The target is a Clostridium transcriptional regulator of the y4mF family, or possibly one domain of it.

Target sequence: MIQKARFNKKLTQKELGKLLGVNQSYISKIENRKTKSLSVNKILVLSSILELDPIEVFKFIAGL

The starting design was a 93-residue minibinder: MTEEEKRLAMRLHEVQLDELRRRAREGRAAGKSLGEIRAALSAFIDYLEEQMFTAQAGEEPEELSEEELAAVRKTVAAMKKGQQNLAEKLLAQ

Co-folded model of the target and the binder:
């Protein structure tokens, strides 16, 4: 979900991290479901950048 | 938090409540005992507490003031209480 959306926007993990205010390895953790949760602010920003529904982003990260 | 962030937080809480309803329905459909369903919902509510805290506090809670952390803990506790109340209603059906 997140990785495909990033590819569709033609962004590297490093570039997406810069836009989100996190490093590349944190983007890798998000894409591989290695983070437990994100703040509502980061969910909104990530969803806006990738043009995704914030609810679906939350469900992906939370394993719902 | 901004108004947009507050609205998302409310929507996320609603998603979590719907998930509790779905899990209770699935447990009954699978023929699980009420004790088994209660245990599963309780474990899921504990799991949700971590997510609610991060959603409210952010990934670096040490950057928050004591007042901000207290507000976050109060909000998370209220959400958890609401989830526990819903779980008891679902078990009483």

The target's site combined a hydrophobic helical surface (Val40, Ile43, Leu44, Pro54, Ile55, Phe58) with a loop from Lys36 to Ser39 and the terminal Leu64. The binder met it with two helices and the loop following them. All structures and outcomes here came from calculation, and none was measured experimentally.

## Round 1

L12M+V15S+T54Y replaced binder residues that touched the target's Phe58 (Leu12), Ile55 and Lys59 (Val15), and Ser37 and Leu38 (Thr54). Predicted binding was weaker. Met12 reached further, but Ser15 only grazed the target and Tyr54 had no stable contact. The pose shifted and hydrogen bonds to the target's Ser39 and Val40 backbone disappeared, probably contributing to the loss.

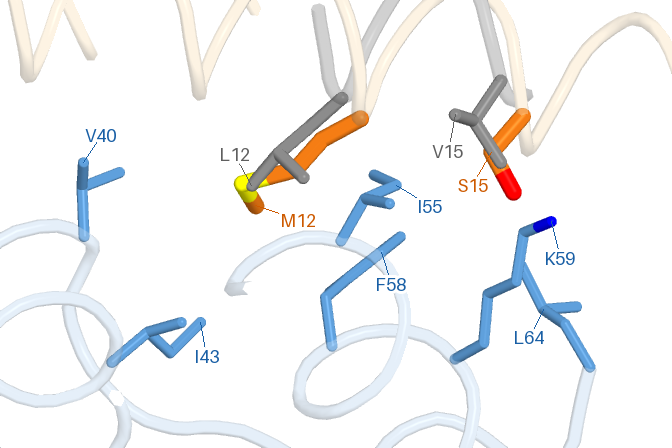
L12M+V15S near target Val40, Ile55 and Phe58, with old side chains gray, new ones orange and target residues blue. Throughout, dashed lines are the polar contacts of just the one model drawn; the text follows the consensus of the predictions, so the two can differ.

## Round 2

Q16N shortened a binder glutamine that rested against the target's Phe58. Predicted affinity rose, and this became the working design. Asn16 merely brushed Phe58 and Leu64, so the contacts did not explain the gain.

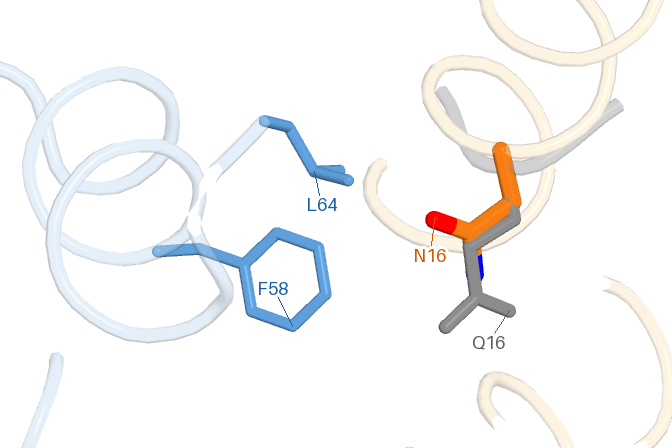
Q16N beside target Phe58 and Leu64.

## Round 3

Q51L+A55L altered the second helix, where Gln51 hydrogen-bonded to the target's Ser37 and Lys36 backbone, and Ala55 made a backbone hydrogen bond with Val40. The calculation favored the pair, and both were carried forward. Leu51 lay against Lys36, Ser37, Phe58 and Ala62, with a backbone bond to Ser37. Leu55 kept its backbone bond and added packing with Val40 and Phe58. Covering more hydrophobic surface probably helped, though neither replacement was tested alone.

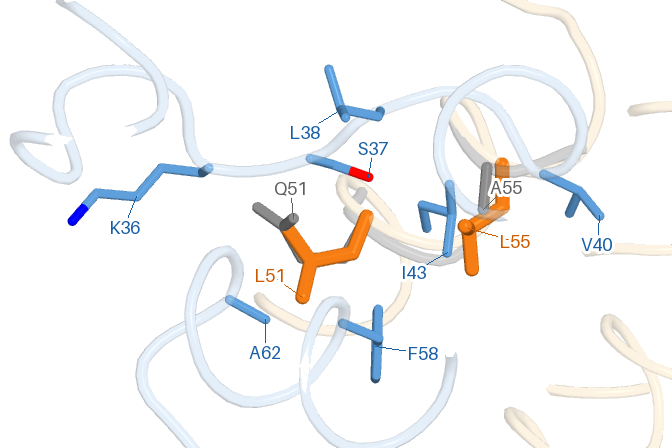
Q51L+A55L with target Lys36, Ser37, Val40, Phe58 and Ala62.

## Round 4

In E4L+L12V+Y47D, the outgoing Glu4 touched the target's Leu44, Leu12 touched Ile55 and Phe58, and Tyr47 hydrogen-bonded to the Ala62 backbone. Predicted binding was far weaker, and no reliable complex emerged. Shortening residues 12 and 47 may have removed support on both helices, but there were no contacts to check.

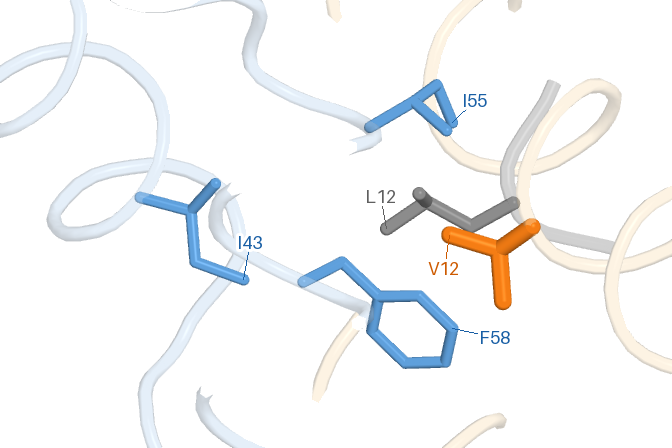
L12V near target Ile43, Ile55 and Phe58.

## Round 5

L48Q replaced a binder leucine with no lasting target contact. Predicted affinity fell. Gln48 skimmed the target's Phe58 and Leu64, while the binder's Leu8, Asn16 and Leu51 each lost an interaction. The leucine may have been holding the interface residues in place from behind.

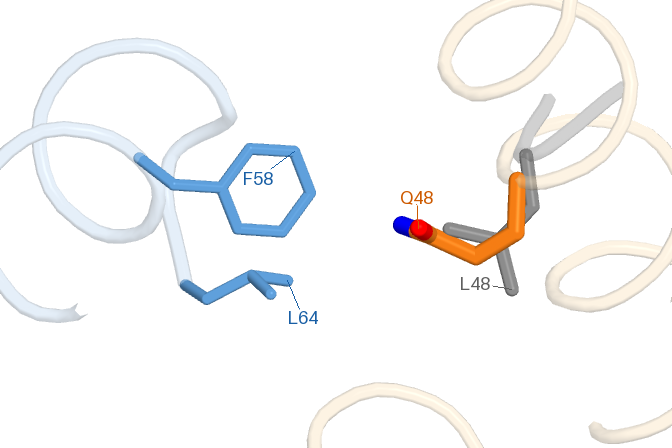
L48Q near target Phe58 and Leu64.

## Round 6

E4D+E5H+L55I changed Glu4, next to the target's Leu44; Glu5, which touched Val40 and Leu44 and hydrogen-bonded to Asn41; and Leu55, against Val40 and Phe58. The calculation strongly disfavored it. Asp4 no longer held Leu44, and His5 kept the packing without the hydrogen bond. Ile55 of the binder reproduced the leucine's contacts, suggesting, without proving, that the trouble lay in the first helix.

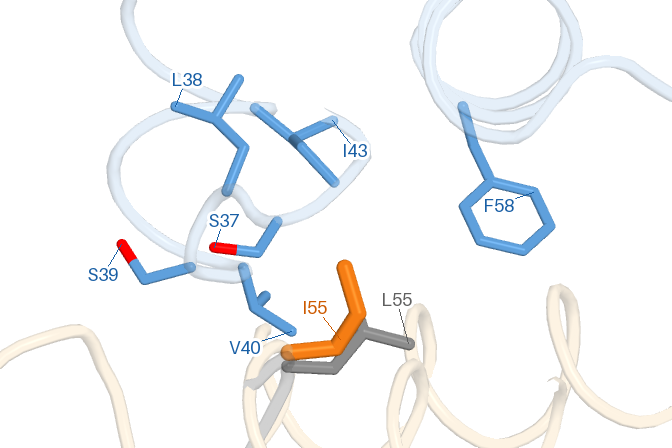
L55I with target Val40, Ile43 and Phe58.

## Round 7

E4L+E5N+L12K replaced the same two glutamates, beside the target's Val40, Asn41 and Leu44, and the leucine covering Ile55 and Phe58. Predicted affinity dropped sharply, leaving no trustworthy pose. A lysine charge facing that hydrophobic patch was one plausible cause.

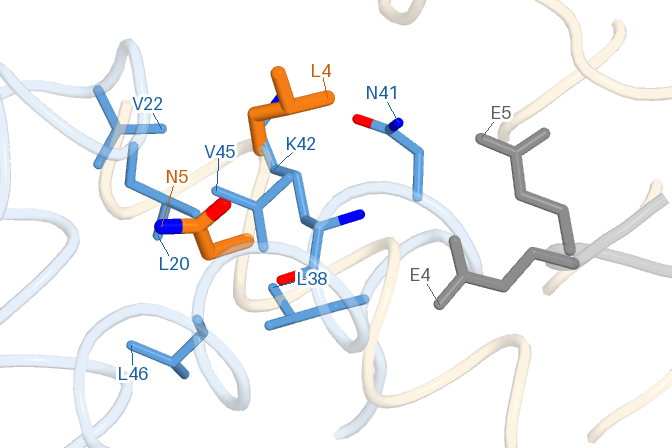
E4L+E5N laid onto the earlier design's pose, with target Leu38, Asn41, Lys42 and Val45.

## Round 8

E5Q+A9I+L12I involved Glu5, with its hydrogen bond to the target's Asn41; Ala9, which grazed Val40; and Leu12, on Ile55 and Phe58. Predicted binding was stronger, and all three entered the working design. Ile9 now packed against Val40, Gln5 retained Val40 and Leu44 but gave up Asn41, and Ile12 retained Phe58. Better burial of Val40 may have outweighed the losses, although the credit could not be divided.

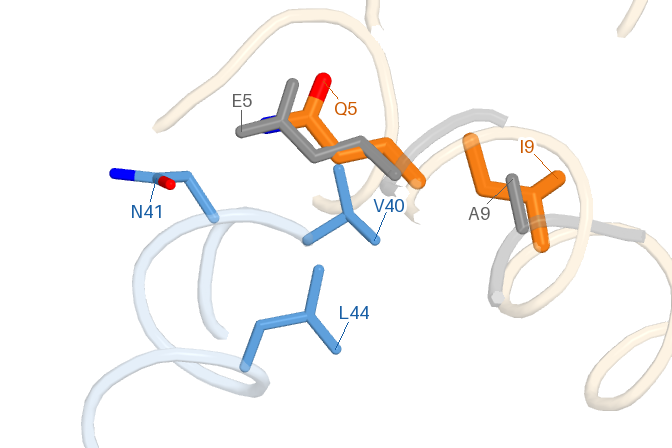
E5Q+A9I with target Val40, Asn41 and Leu44.

## Round 9

V15I+L51T+L55I replaced residues touching the target's Ile55 and Lys59 (Val15), Lys36, Ser37, Phe58 and Ala62 (Leu51), and Val40 (Leu55). The combination was disfavored by the calculation. Both isoleucines kept or extended the old contacts, whereas the small, polar Thr51 made only glancing ones and lost the Ser37 bond, making it the likeliest cause.

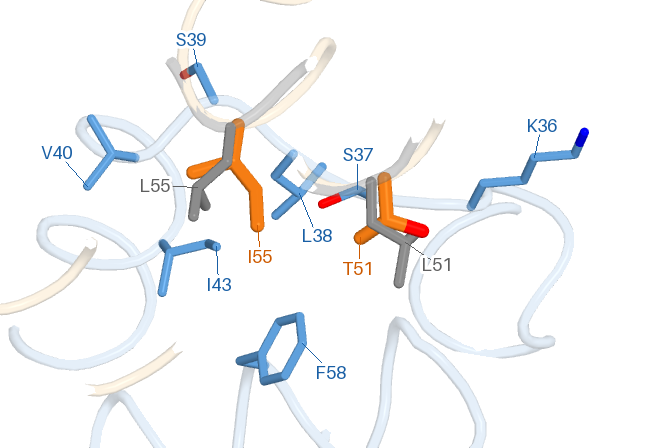
L51T+L55I with target Lys36, Ser37, Val40 and Phe58.

## Round 10

E4N+I12H exchanged the binder residues resting on the target's Leu44 and Phe58. Much weaker binding was predicted. Asn4 made no persistent contact, and the binder's Leu51 lost its bond to Ser37. His12 touched the target's Ile55 and Phe58, but its polar ring may have suited them poorly.

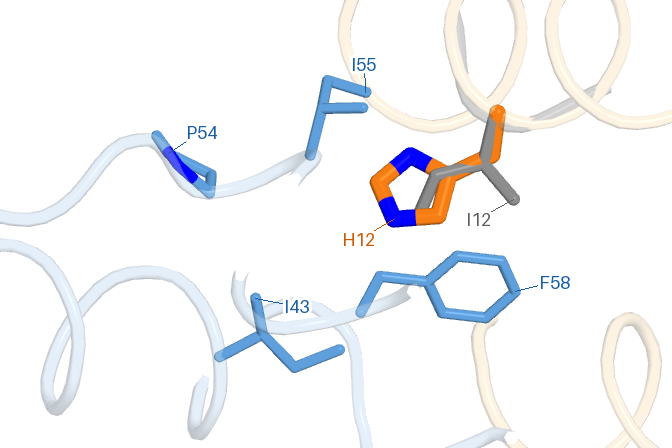
I12H near target Pro54, Ile55 and Phe58.

## Round 11

E4Q+I12T+R23W changed those two positions again, along with Arg23, which brushed the target's Leu64. Predicted affinity fell steeply, and the binder could not be placed with confidence. A smaller, more polar residue facing Phe58 might have contributed, as might losing the charge at position 4.

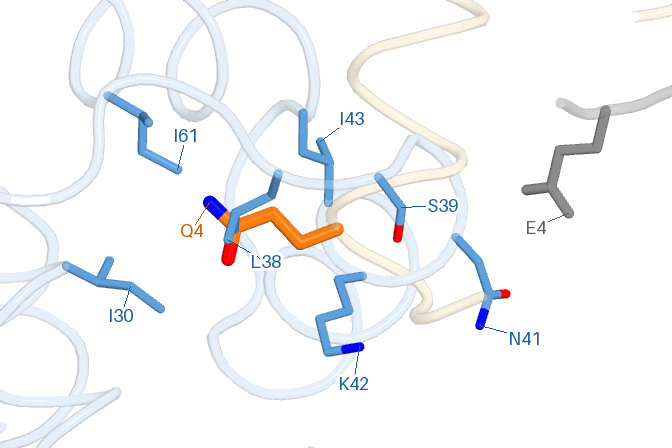
E4Q laid onto the earlier design's pose, with target Leu38, Ser39, Asn41 and Lys42.

## Round 12

L8G removed a binder side chain nestled among the target's Val40, Leu44, Pro54 and Ile55. Predicted binding weakened. Gly8 kept none of those contacts, presumably leaving a hydrophobic hollow unfilled; glycine also tends to destabilize helices.

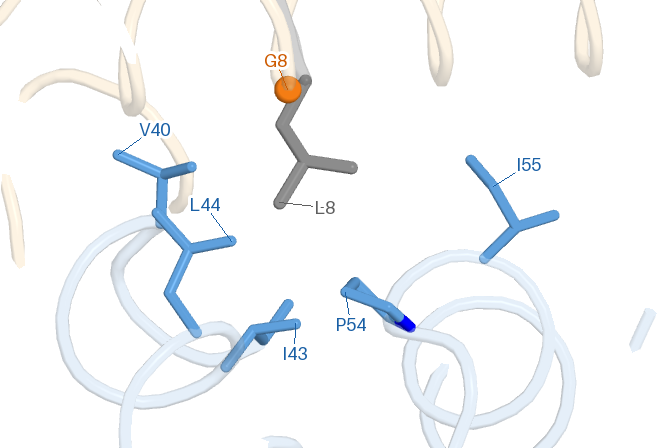
L8G among target Val40, Leu44, Pro54 and Ile55.

## Round 13

T54K+L55F enlarged Thr54, which touched the target's Ser37 and Leu38, and Leu55, which sat against Val40. The calculation disfavored this pair. Phe55 spread across Ser39, Val40, Ile43 and Phe58, but Lys54 lost Leu38, and the binder's Glu59 lost its packing with Leu38 and Ser39. The extra bulk may have spoiled the fit along the target's loop.

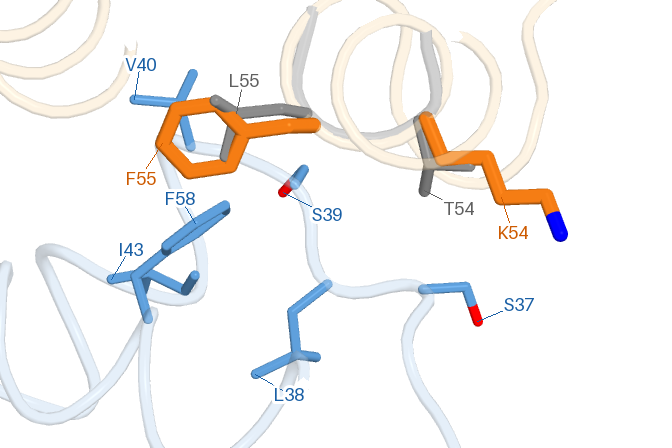
T54K+L55F with target Ser37, Leu38, Val40 and Phe58.

## Round 14

R11W replaced a binder arginine lying against the target's Ile55. Affinity was predicted to fall. Trp11 kept that contact, so lost packing was no explanation. The arginine's charge may have complemented the target's nearby Asp53, although the working design showed no salt bridge there.

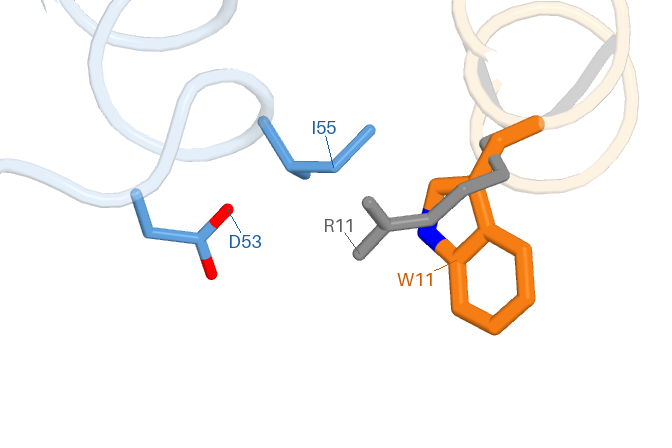
R11W beside target Asp53 and Ile55.

## Round 15

F44L trimmed a binder phenylalanine in contact with the target's Leu64. Predicted binding was essentially unchanged, and Phe44 stayed. Leu44 of the binder hardly reached Leu64, suggesting that this peripheral contact counted for little.

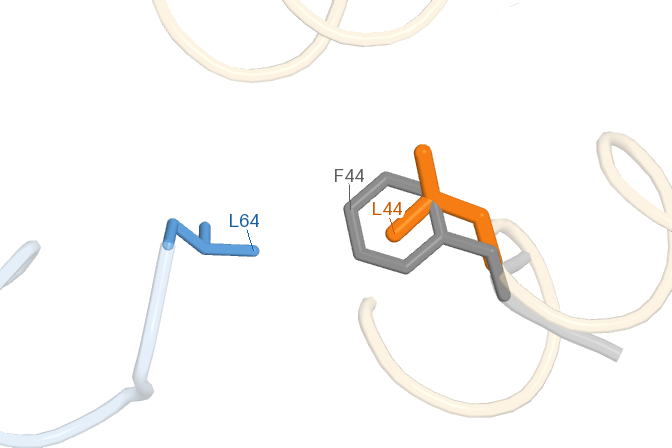
F44L beside target Leu64.

## Round 16

N16F+R23K+E59A replaced Asn16, which grazed the target's Phe58 and Leu64; Arg23, which grazed Leu64; and Glu59, which touched Leu38, hydrogen-bonded to the Ser39 backbone and formed a salt bridge with Lys42. Predicted binding was weaker. Phe16 packed against both its neighbors, but Lys23 and Ala59 had no steady partners, and the binder's Tyr47 and Leu51 lost their hydrogen bonds. Losing the glutamate's polar anchor probably contributed.

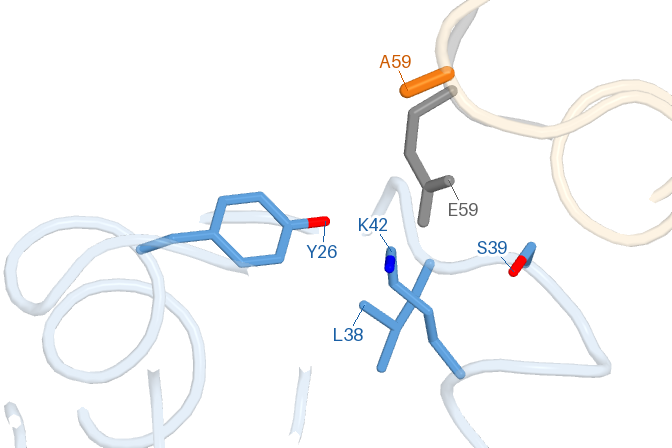
E59A near target Leu38, Ser39 and Lys42.

## What the predictions favored

The best design came from round 8 and carried E5Q+A9I+L12I+Q16N+Q51L+A55L. Its interface was confidently modelled, and its predicted binding was far stronger than at the start.

Final sequence: MTEEQKRLIMRIHEVNLDELRRRAREGRAAGKSLGEIRAALSAFIDYLEELMFTLQAGEEPEELSEEELAAVRKTVAAMKKGQQNLAEKLLAQ

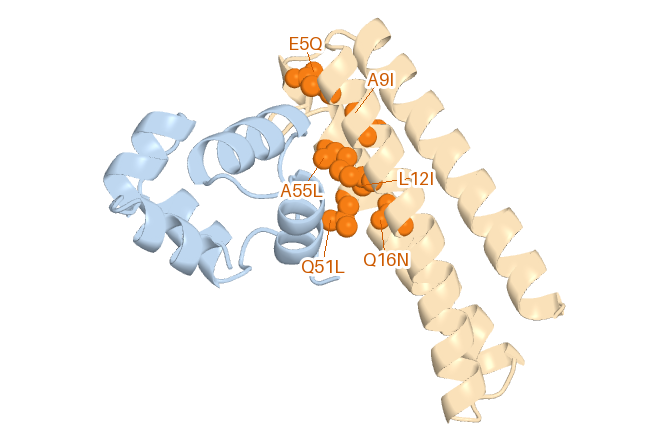
The final complex, with the target pale blue, the binder pale orange and side chains differing from the start as orange spheres.

The predictions favored medium-sized aliphatic side chains over the target's hydrophobic surface: binder Leu8 among Val40, Leu44, Pro54 and Ile55, Ile9 and Leu55 on Val40, and Ile12 and Leu51 on Phe58. Of these, only Leu8 was tested alone. Around that core, they favored Asn16 over glutamine and Arg11 over tryptophan, while Leu48 mattered without a steady contact. The best design also kept Thr54 against the target's loop, Tyr47 bonded to the Ala62 backbone and Glu59 paired with Lys42.

The calculations argued against glycine at binder position 8 and, less directly, against polar residues at 12 and 51 or added bulk at 54 and 55. Every variant lacking Glu4 had much weaker predicted binding, though always with other replacements present, so keeping it was the safer choice.